A cysteine, set between a tyrosine and a glutamine on one helix, marks the site examined here. It belongs to the target, a TraR/DksA family transcriptional regulator from Shewanella, and the binder is a 118-residue nanobody. All structures and outcomes below are computed predictions, and none comes from an experiment.

Target sequence: MNQQDTRARLSQIEQQLREDLAVELLEHQFNDEQLSCIQKMDLSNLIDYMSEIKHAGSCLFEKLMRLDAAYCQLELGLYGLCSDCESDIEPQRLSADPTEQRCHICAIRYKNEHRHELRLNH

Starting nanobody: QVQLQESGGGLVQPGGSLRLSCAASGFNIKYAMLSWVRQAPGEGREWVSSIQVPEDSIYYADSVKGRFTIARDNVKNTLYLLMDSLKSDDTAVYYCARPASSSSGTSWGQGTQVTVSS

Here is the predicted structure of the unmutated complex.
């Protein structure tokens, strides 16, 4: 998959996430003018803004961060490399999720090693 | 405004160590992918290391693996590069960068000079 195709897929994901964000922010009493300003932010500034308004704990916020990281990986020439072992991420995993950061084996190991940390407030 | 300010460069002998700092303002580094990039005189920019969000995955260029360590202090809003076993080939201006997502472009610091010579 070439960079142009990858950017197109990331752009489609961005559009969907921004639509989901608009729905979520309307539930938190944002008005249309605020939403218009938020939708004009580039992704990195949007992420920073969401952290300032204390929206940083949501699943949507993590998806936006992964999307931003994927764009950055393309710019740096790192896209498609597993973050842990630097092997190529399986094409099927990237086809399913273009923001995937780990190959299959490393993803399983990461979940097993960090499963307890994700539940630290027990 | 997003600002990145590097410090900690200097002149060291081969085999020496340095710690570079990149103080960030105008954004929270906890939620940003951040990179170190270097540029030797007369050469293009060479990527050195990145720390990625949300899971703090870390990447190093082959030329620095095992010698350099990237780290983030979210309380001080500061990115570090710990450089050990320095070689003359590491001589460069080192930049801290917040890589672009779509339209805003990469934000760069002004750089800090590292010179490794006997």
């Amino acid at each position: 998959m070439n960079q142009q195709d990858t950017r197109a897929r990331l752009s489609q994901i961005e559009q969907q996430l921004r639509e989901d964000l608009a729905v979520e922010l309307l539930e938190h009493q944002f008005n249309d003018e605020q939403l218009s300003c938020i939708q004009k932010m580039d992704l990195s500034n949007l992420i920073d803004y969401m952290s300032e308004i204390k929206h940083a704990g949501s699943c949507l916020f993590e998806k936006l961060m992964r999307l931003d990281a994927a764009y950055c990986q393309l710019e740096l020439g790192l896209y498609g490399l597993c973050s842990d072992c630097e092997s190529d991420i399986e094409p099927q995993r990237l086809s399913a999720d273009p923001t995937e950061q780990r190959c299959h084996i490393c993803a399983i190991r990461y979940k097993n090693e960090h499963r307890h940390e994700l539940r630290l407030n027990h | 405004q997003v600002q990145l300010q590097e410090s900690g460069g200097g002149l060291v002998q081969p085999g020496g160590s340095l710690r570079l700092s990149c103080a960030a303002s105008g954004f929270n580094i906890k939620y940003a992918m951040l990179s170190w990039v270097r540029q030797a005189p007369g050469e293009g920019r060479e990527w050195v290391s990145s720390i990625q969000v949300p899971e703090d995955s870390i990447y190093y260029a082959d030329s620095v693996k095992g010698r350099f360590t990237i780290a983030r202090d979210n309380v001080k809003n500061t990115l570090y590069l710990l450089m050990d076993s320095l070689k003359s080939d590491d001589t460069a201006v080192y930049y801290c960068a917040r890589p672009a997502s779509s339209s805003s472009g990469t934000s760069w610091g002004q750089g800090t000079q590292v010179t490794v010579s006997s």

Numbering runs sequentially along each chain, with no antibody scheme, so that cysteine is target C72. Target residues are always introduced as the target's, and all others are the nanobody's. Each mutant is built on, and compared with, the best design so far, called the template.

## Mutant 1: S57V, Y59M, S101L

In CDR2, S57 hydrogen-bonds to target S83, while Y59 bonds to target Q73 and rests on target L78 and S83. In CDR3, S101 hydrogen-bonds to target D68 and touches target L43 and Y71.

Computed binding goes down. V57 lies against target S83, M59 against target L81 and L101 against target Y71. Nonpolar side chains have replaced hydrogen-bonding hydroxyls, a plausible cost, though it cannot be assigned to any one mutation.

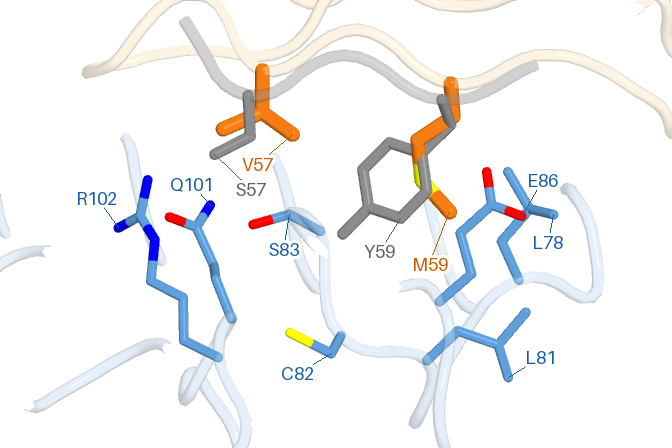
Y59M and S57V near target L78, L81 and S83, with old side chains gray, new ones orange and target residues blue. Each close-up shows one of several predicted models, with close polar atoms joined by dashes; the text goes by what most predictions agree on, which may be fewer bonds.

## Mutant 2: S50W, S101Y, S103Y

Three serines become aromatic. S50 in CDR2 only grazes target L76, S101 bonds to target D68, and S103 in CDR3 has no lasting contact.

The result is a drop in computed binding. W50 covers target L76 and L78, but framework W47 loses the latter. Y101 meets target Y71 without bonding to target D68, and Y103 finds no partner. The added bulk probably fails to repay the lost contacts.

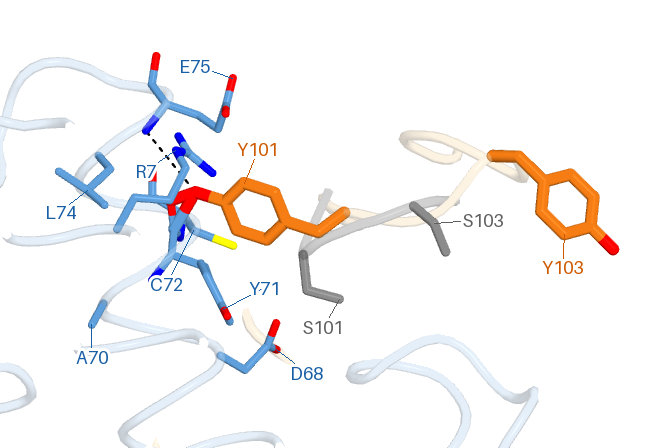
S101Y and S103Y with target D68, Y71, C72 and E75.

## Mutant 3: F27N, Y31K, R98N

In CDR1, F27 brushes target D48, and Y31 nestles among target S51, A56, F61 and M65. R98 in CDR3 hydrogen-bonds to the backbone of target S44.

Computed binding falls sharply, and the nanobody can no longer be placed reliably. A charged lysine is likely a poor match for the largely hydrophobic patch around the old ring, although the other mutations may contribute.

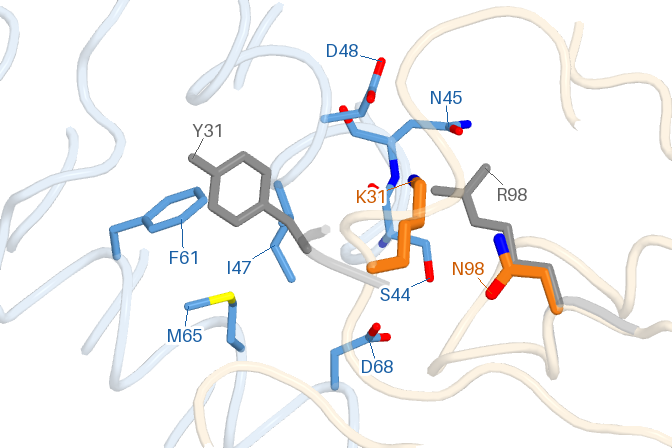
Y31K and R98N, laid onto the template's pose, near target S44, F61 and M65.

## Mutant 4: F27K, Q52H, A100Y

F27 lightly touches target D48, as A100 in CDR3 does target C72. Q52 in CDR2 sits against target A69 and Q73, hydrogen-bonding to the latter.

This combination lowers computed binding. H52 keeps the glutamine's contacts, K27 forms a salt bridge with target E52, and Y100 reaches target S44, N45 and D48. However, the backbone hydrogen bonds from N28 to target D48 and from V53 to target Q101 disappear, so the new contacts may come at the expense of how the loops sit.

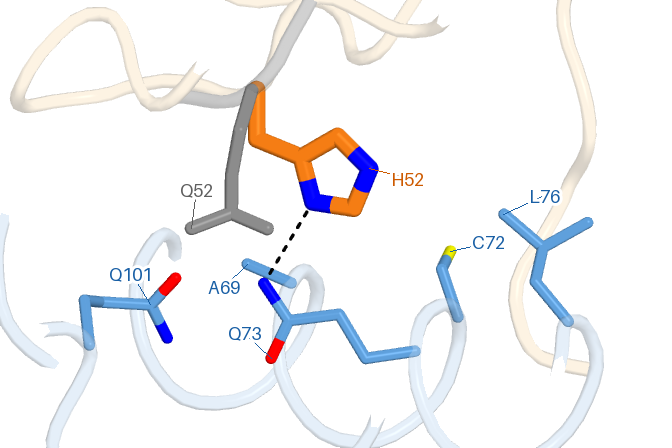
Q52H beside target A69, Q73 and Q101.

## Mutant 5: Y31D, E55M

Y31 lies on the patch around target F61 and M65. E55 in CDR2 forms salt bridges with target R66 and R102.

Computed binding goes down steeply, leaving no trustworthy arrangement to inspect. Aspartate is short and costly to strip of water, so it probably cannot stand in for the ring. Methionine also removes the charge behind the salt bridges, and the two effects cannot be separated.

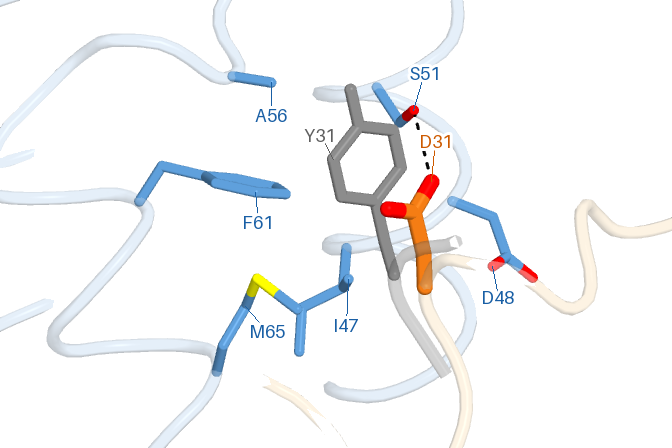
Y31D among target S51, A56, F61 and M65.

## Mutant 6: Y31R, Q52V

Arginine replaces the ring facing target F61 and M65, and valine replaces the amide bonded to target Q73.

A large fall in computed binding follows, and the docking is uncertain. Arginine has length and a flat end, but its charge likely makes it unwelcome on this patch. Valine's side chain, meanwhile, cannot hydrogen-bond.

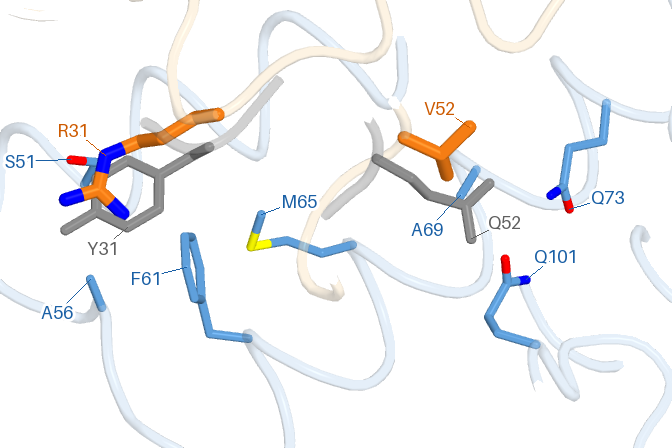
Y31R and Q52V with target F61, M65, A69 and Q73.

## Mutant 7: F27I

F27, which makes only glancing contact with target D48, becomes a smaller, branched hydrophobe.

Computed binding holds about level, and the template stays. I27 settles against target D48, and R98 gains a salt bridge to target D68, while N28 loses its backbone bond to target D48. An aromatic ring seems unnecessary here.

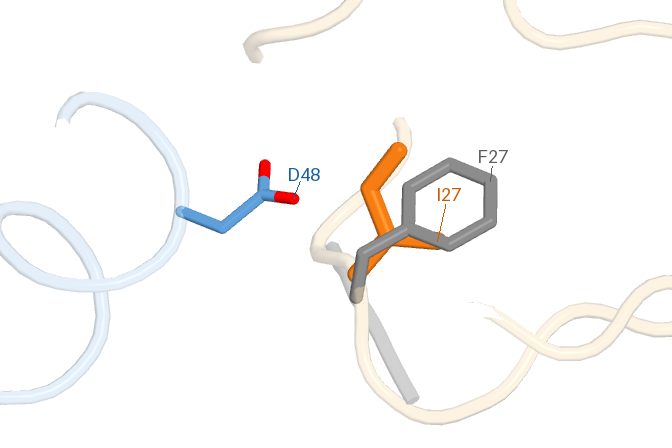
F27I next to target D48.

## Mutant 8: Y31R, I58F, S103R

Y31 covers target F61 and M65, I58 in CDR2 skims target S83, and S103 has no regular partner.

Computed binding drops far below the template's, with no dependable model of the complex. A charge at position 31 is the feature shared by every such collapse so far, making it the leading suspect, though it has never been introduced alone.

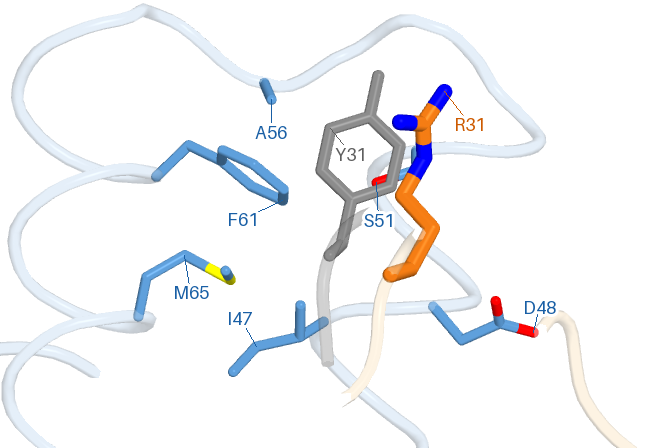
Y31R with target I47, S51, F61 and M65.

## Mutant 9: N28Y, S57E, S104N

N28 in CDR1 bonds through its backbone to target D48. S57 hydrogen-bonds to target S83, and S104 in CDR3 to target D42.

Together these mutations bring computed binding down. E57 gains a salt bridge with target R102 and Y28 touches target S51, but the original hydrogen bonds are gone, and N104 has no stable contact. The new charge pair apparently does not make up the difference.

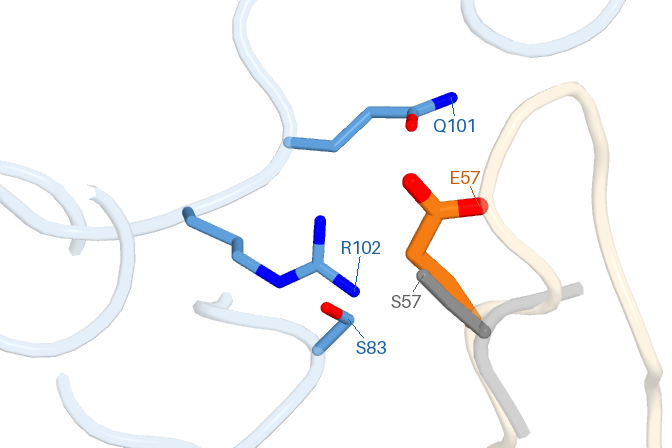
S57E near target S83, Q101 and R102.

## Mutant 10: P54W, S103R

P54 in CDR2 leans on the helix bearing target M65 and R66, while S103 touches nothing consistently.

Computed binding goes up, and both mutations enter the template. W54 lies across target E62 and M65. R103 forms a salt bridge with target E14 and contacts target D42, despite the like charge of target R18 nearby. The broad indole, the longer reach of arginine, or both could account for the gain.

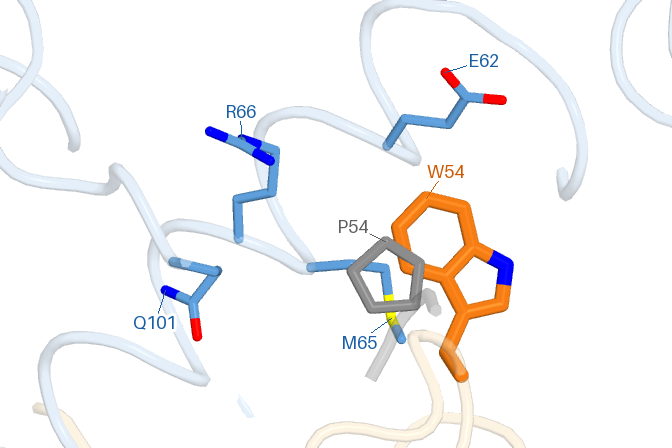
P54W beside target E62, M65 and R66.

## Mutant 11: G26I, M33L, S101R

In CDR1, G26 makes no persistent contact, whereas M33 lies along target C72, Q73 and L76. S101 now hydrogen-bonds to target S44 and D68.

Here computed binding declines. The nanobody shifts, I26 remains unengaged, and L33 keeps only target C72. R101 forms salt bridges with target D68 and E75, but E55 loses its bridge to target R102. Arginine may match the local charge yet be too large for the serine's place.

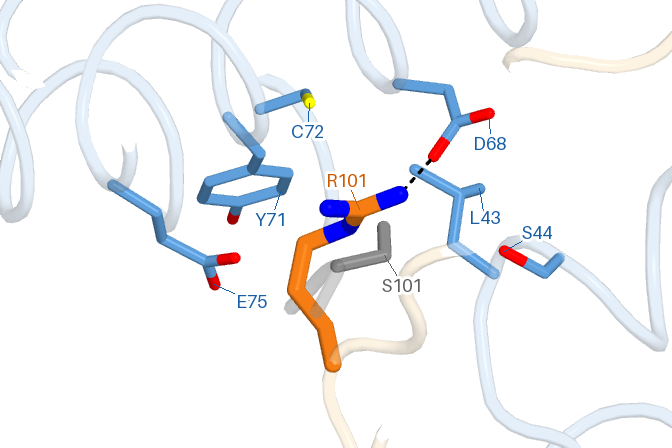
S101R with target D68, Y71 and E75.

## Mutant 12: I58V

I58, scarcely in contact with target S83, is trimmed by one carbon.

Computed binding is essentially unchanged, so the template keeps isoleucine. V58 is just as marginal to the interface, which probably explains the indifference, although R98 does lose its bond to the backbone of target S44.

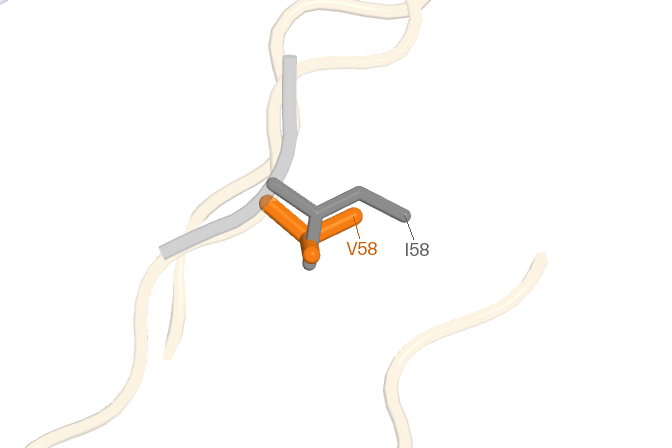
I58V, with no target residue near enough to be drawn.

## Mutant 13: S104Y

S104 donates a hydrogen bond to D42, in a loop of the target.

With tyrosine there, computed binding goes down. Y104 rests against target D42 but no longer bonds to it. Both side chains carry a hydroxyl, so this single mutation suggests that what counts is holding it close to the backbone.

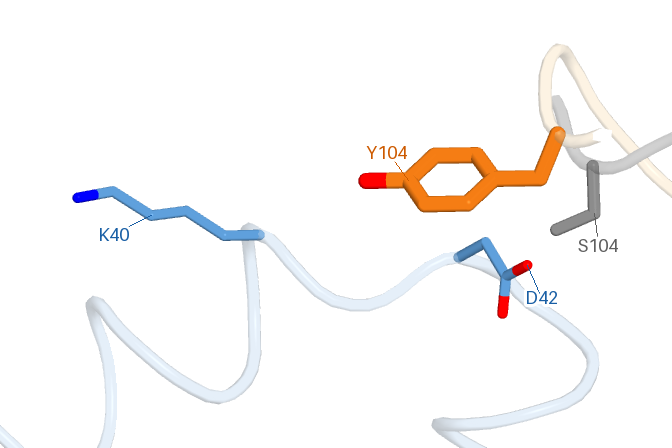
S104Y near target K40 and D42.

## Mutant 14: Y59M

Y59 hydrogen-bonds to target Q73 and lies over target L78 and S83.

Computed binding rises, and M59 joins the template. It gives up the hydrogen bond but contacts target L78, L81, S83 and E86. A flexible nonpolar chain probably follows this leucine-bearing loop better than a rigid ring. Mutant 1 also contains Y59M, so its loss more likely comes from S57V or S101L, though the templates differ.

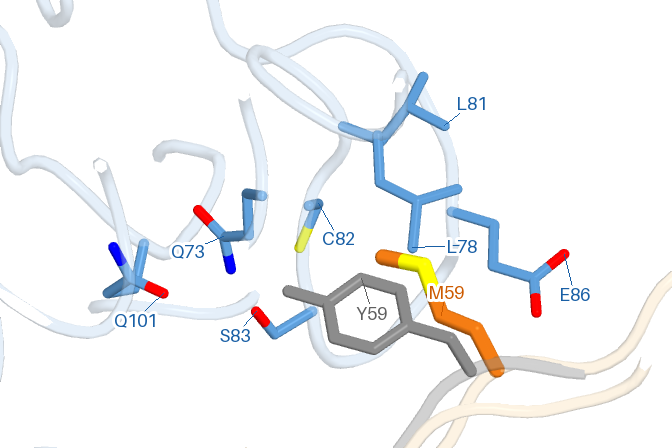
Y59M among target Q73, L78, L81, S83 and E86.

## Mutant 15: Y31F, M33V, E55Q

In this template, Y31 contacts target I47, S51, F61 and M65. M33 touches target C72 and Q73, and E55 pairs with target R102.

Computed binding moves up, and all three mutations are carried forward. F31 stays on target S51, F61 and M65, V33 sits on target C72, and Q55 hydrogen-bonds to target Q101 and R102. Removing the hydroxyl may suit the hydrophobic patch, and a neutral amide seems able to replace the salt bridge, but no single mutation can take the credit.

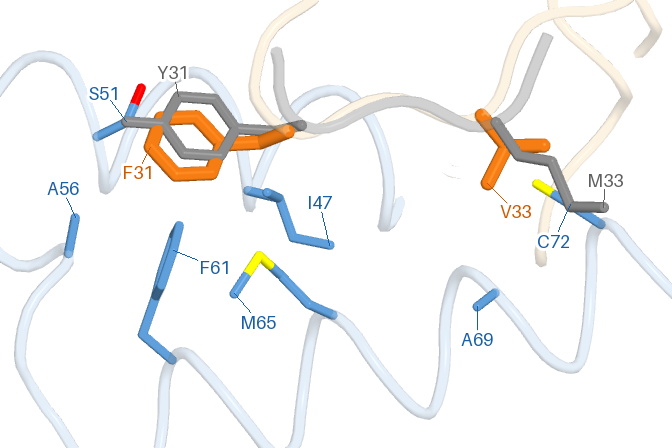
Y31F and M33V with target S51, F61, M65 and C72.

## Mutant 16: S57G, R98V, S101K

Each old side chain makes hydrogen bonds: S57 to the backbone of target S83, R98 to target N45 and the backbone of target S44, and S101 to target D68.

Computed binding goes down by a wide margin. G57 hardly reaches target S83, V98 has no consistent contact, and K101 lies against target S44 without pairing with target D68. Losing polar anchors in CDR2 and CDR3 at once is the likely cause.

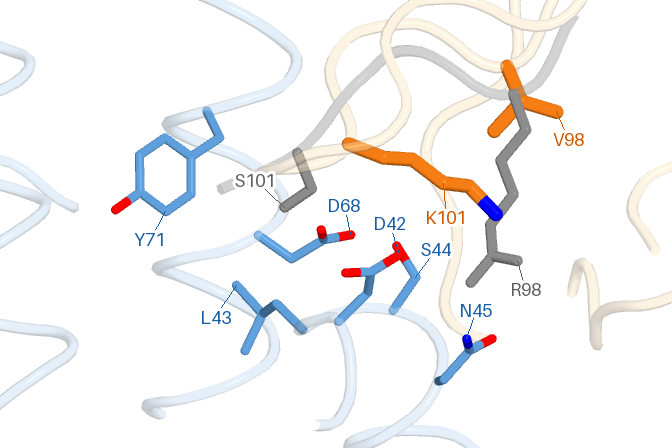
S101K and R98V near target S44, N45 and D68.

## The best design and what the target favors

Mutant 15 is the best overall, with computed binding far above the start's and a confidently predicted interface. It carries Y31F, M33V, P54W, E55Q, Y59M and S103R.

Final nanobody: QVQLQESGGGLVQPGGSLRLSCAASGFNIKFAVLSWVRQAPGEGREWVSSIQVWQDSIMYADSVKGRFTIARDNVKNTLYLLMDSLKSDDTAVYYCARPASSRSGTSWGQGTQVTVSS

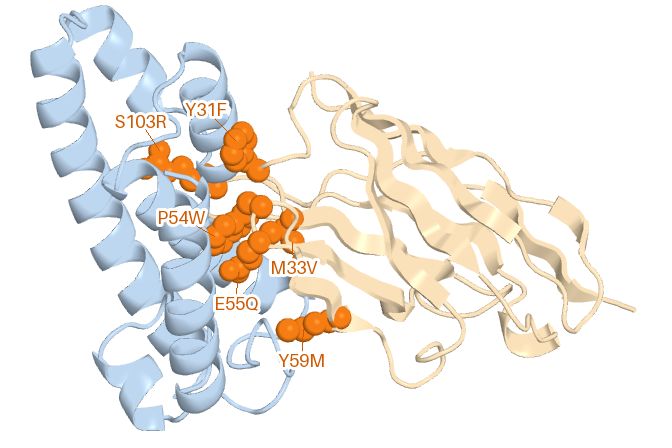
The final complex, with the target pale blue, the nanobody pale orange and side chains that differ from the start as orange spheres.

The predictions favor an uncharged aromatic ring at position 31, against target F61 and M65, and a flexible hydrophobe at 59, against target L78 and L81. They also favor tryptophan at 54 by target M65 together with arginine at 103 by target D42, and valine at 33 on target C72 together with glutamine at 55 by target Q101 and R102. Of these preferences, only methionine at 59 rests on a single mutation.

Around that packing, the predictions favor well-placed hydrogen bonds: small serines at 57, 101 and 104 for target S83, D68 and D42, respectively, and a long arginine at 98 for target S44 and N45. Positions 27 and 58 tolerate the smaller hydrophobes tried. The predictions argue against a charge at 31, larger side chains at 101 or 104, and giving up these serines' hydrogen bonds for extra bulk or a new salt bridge.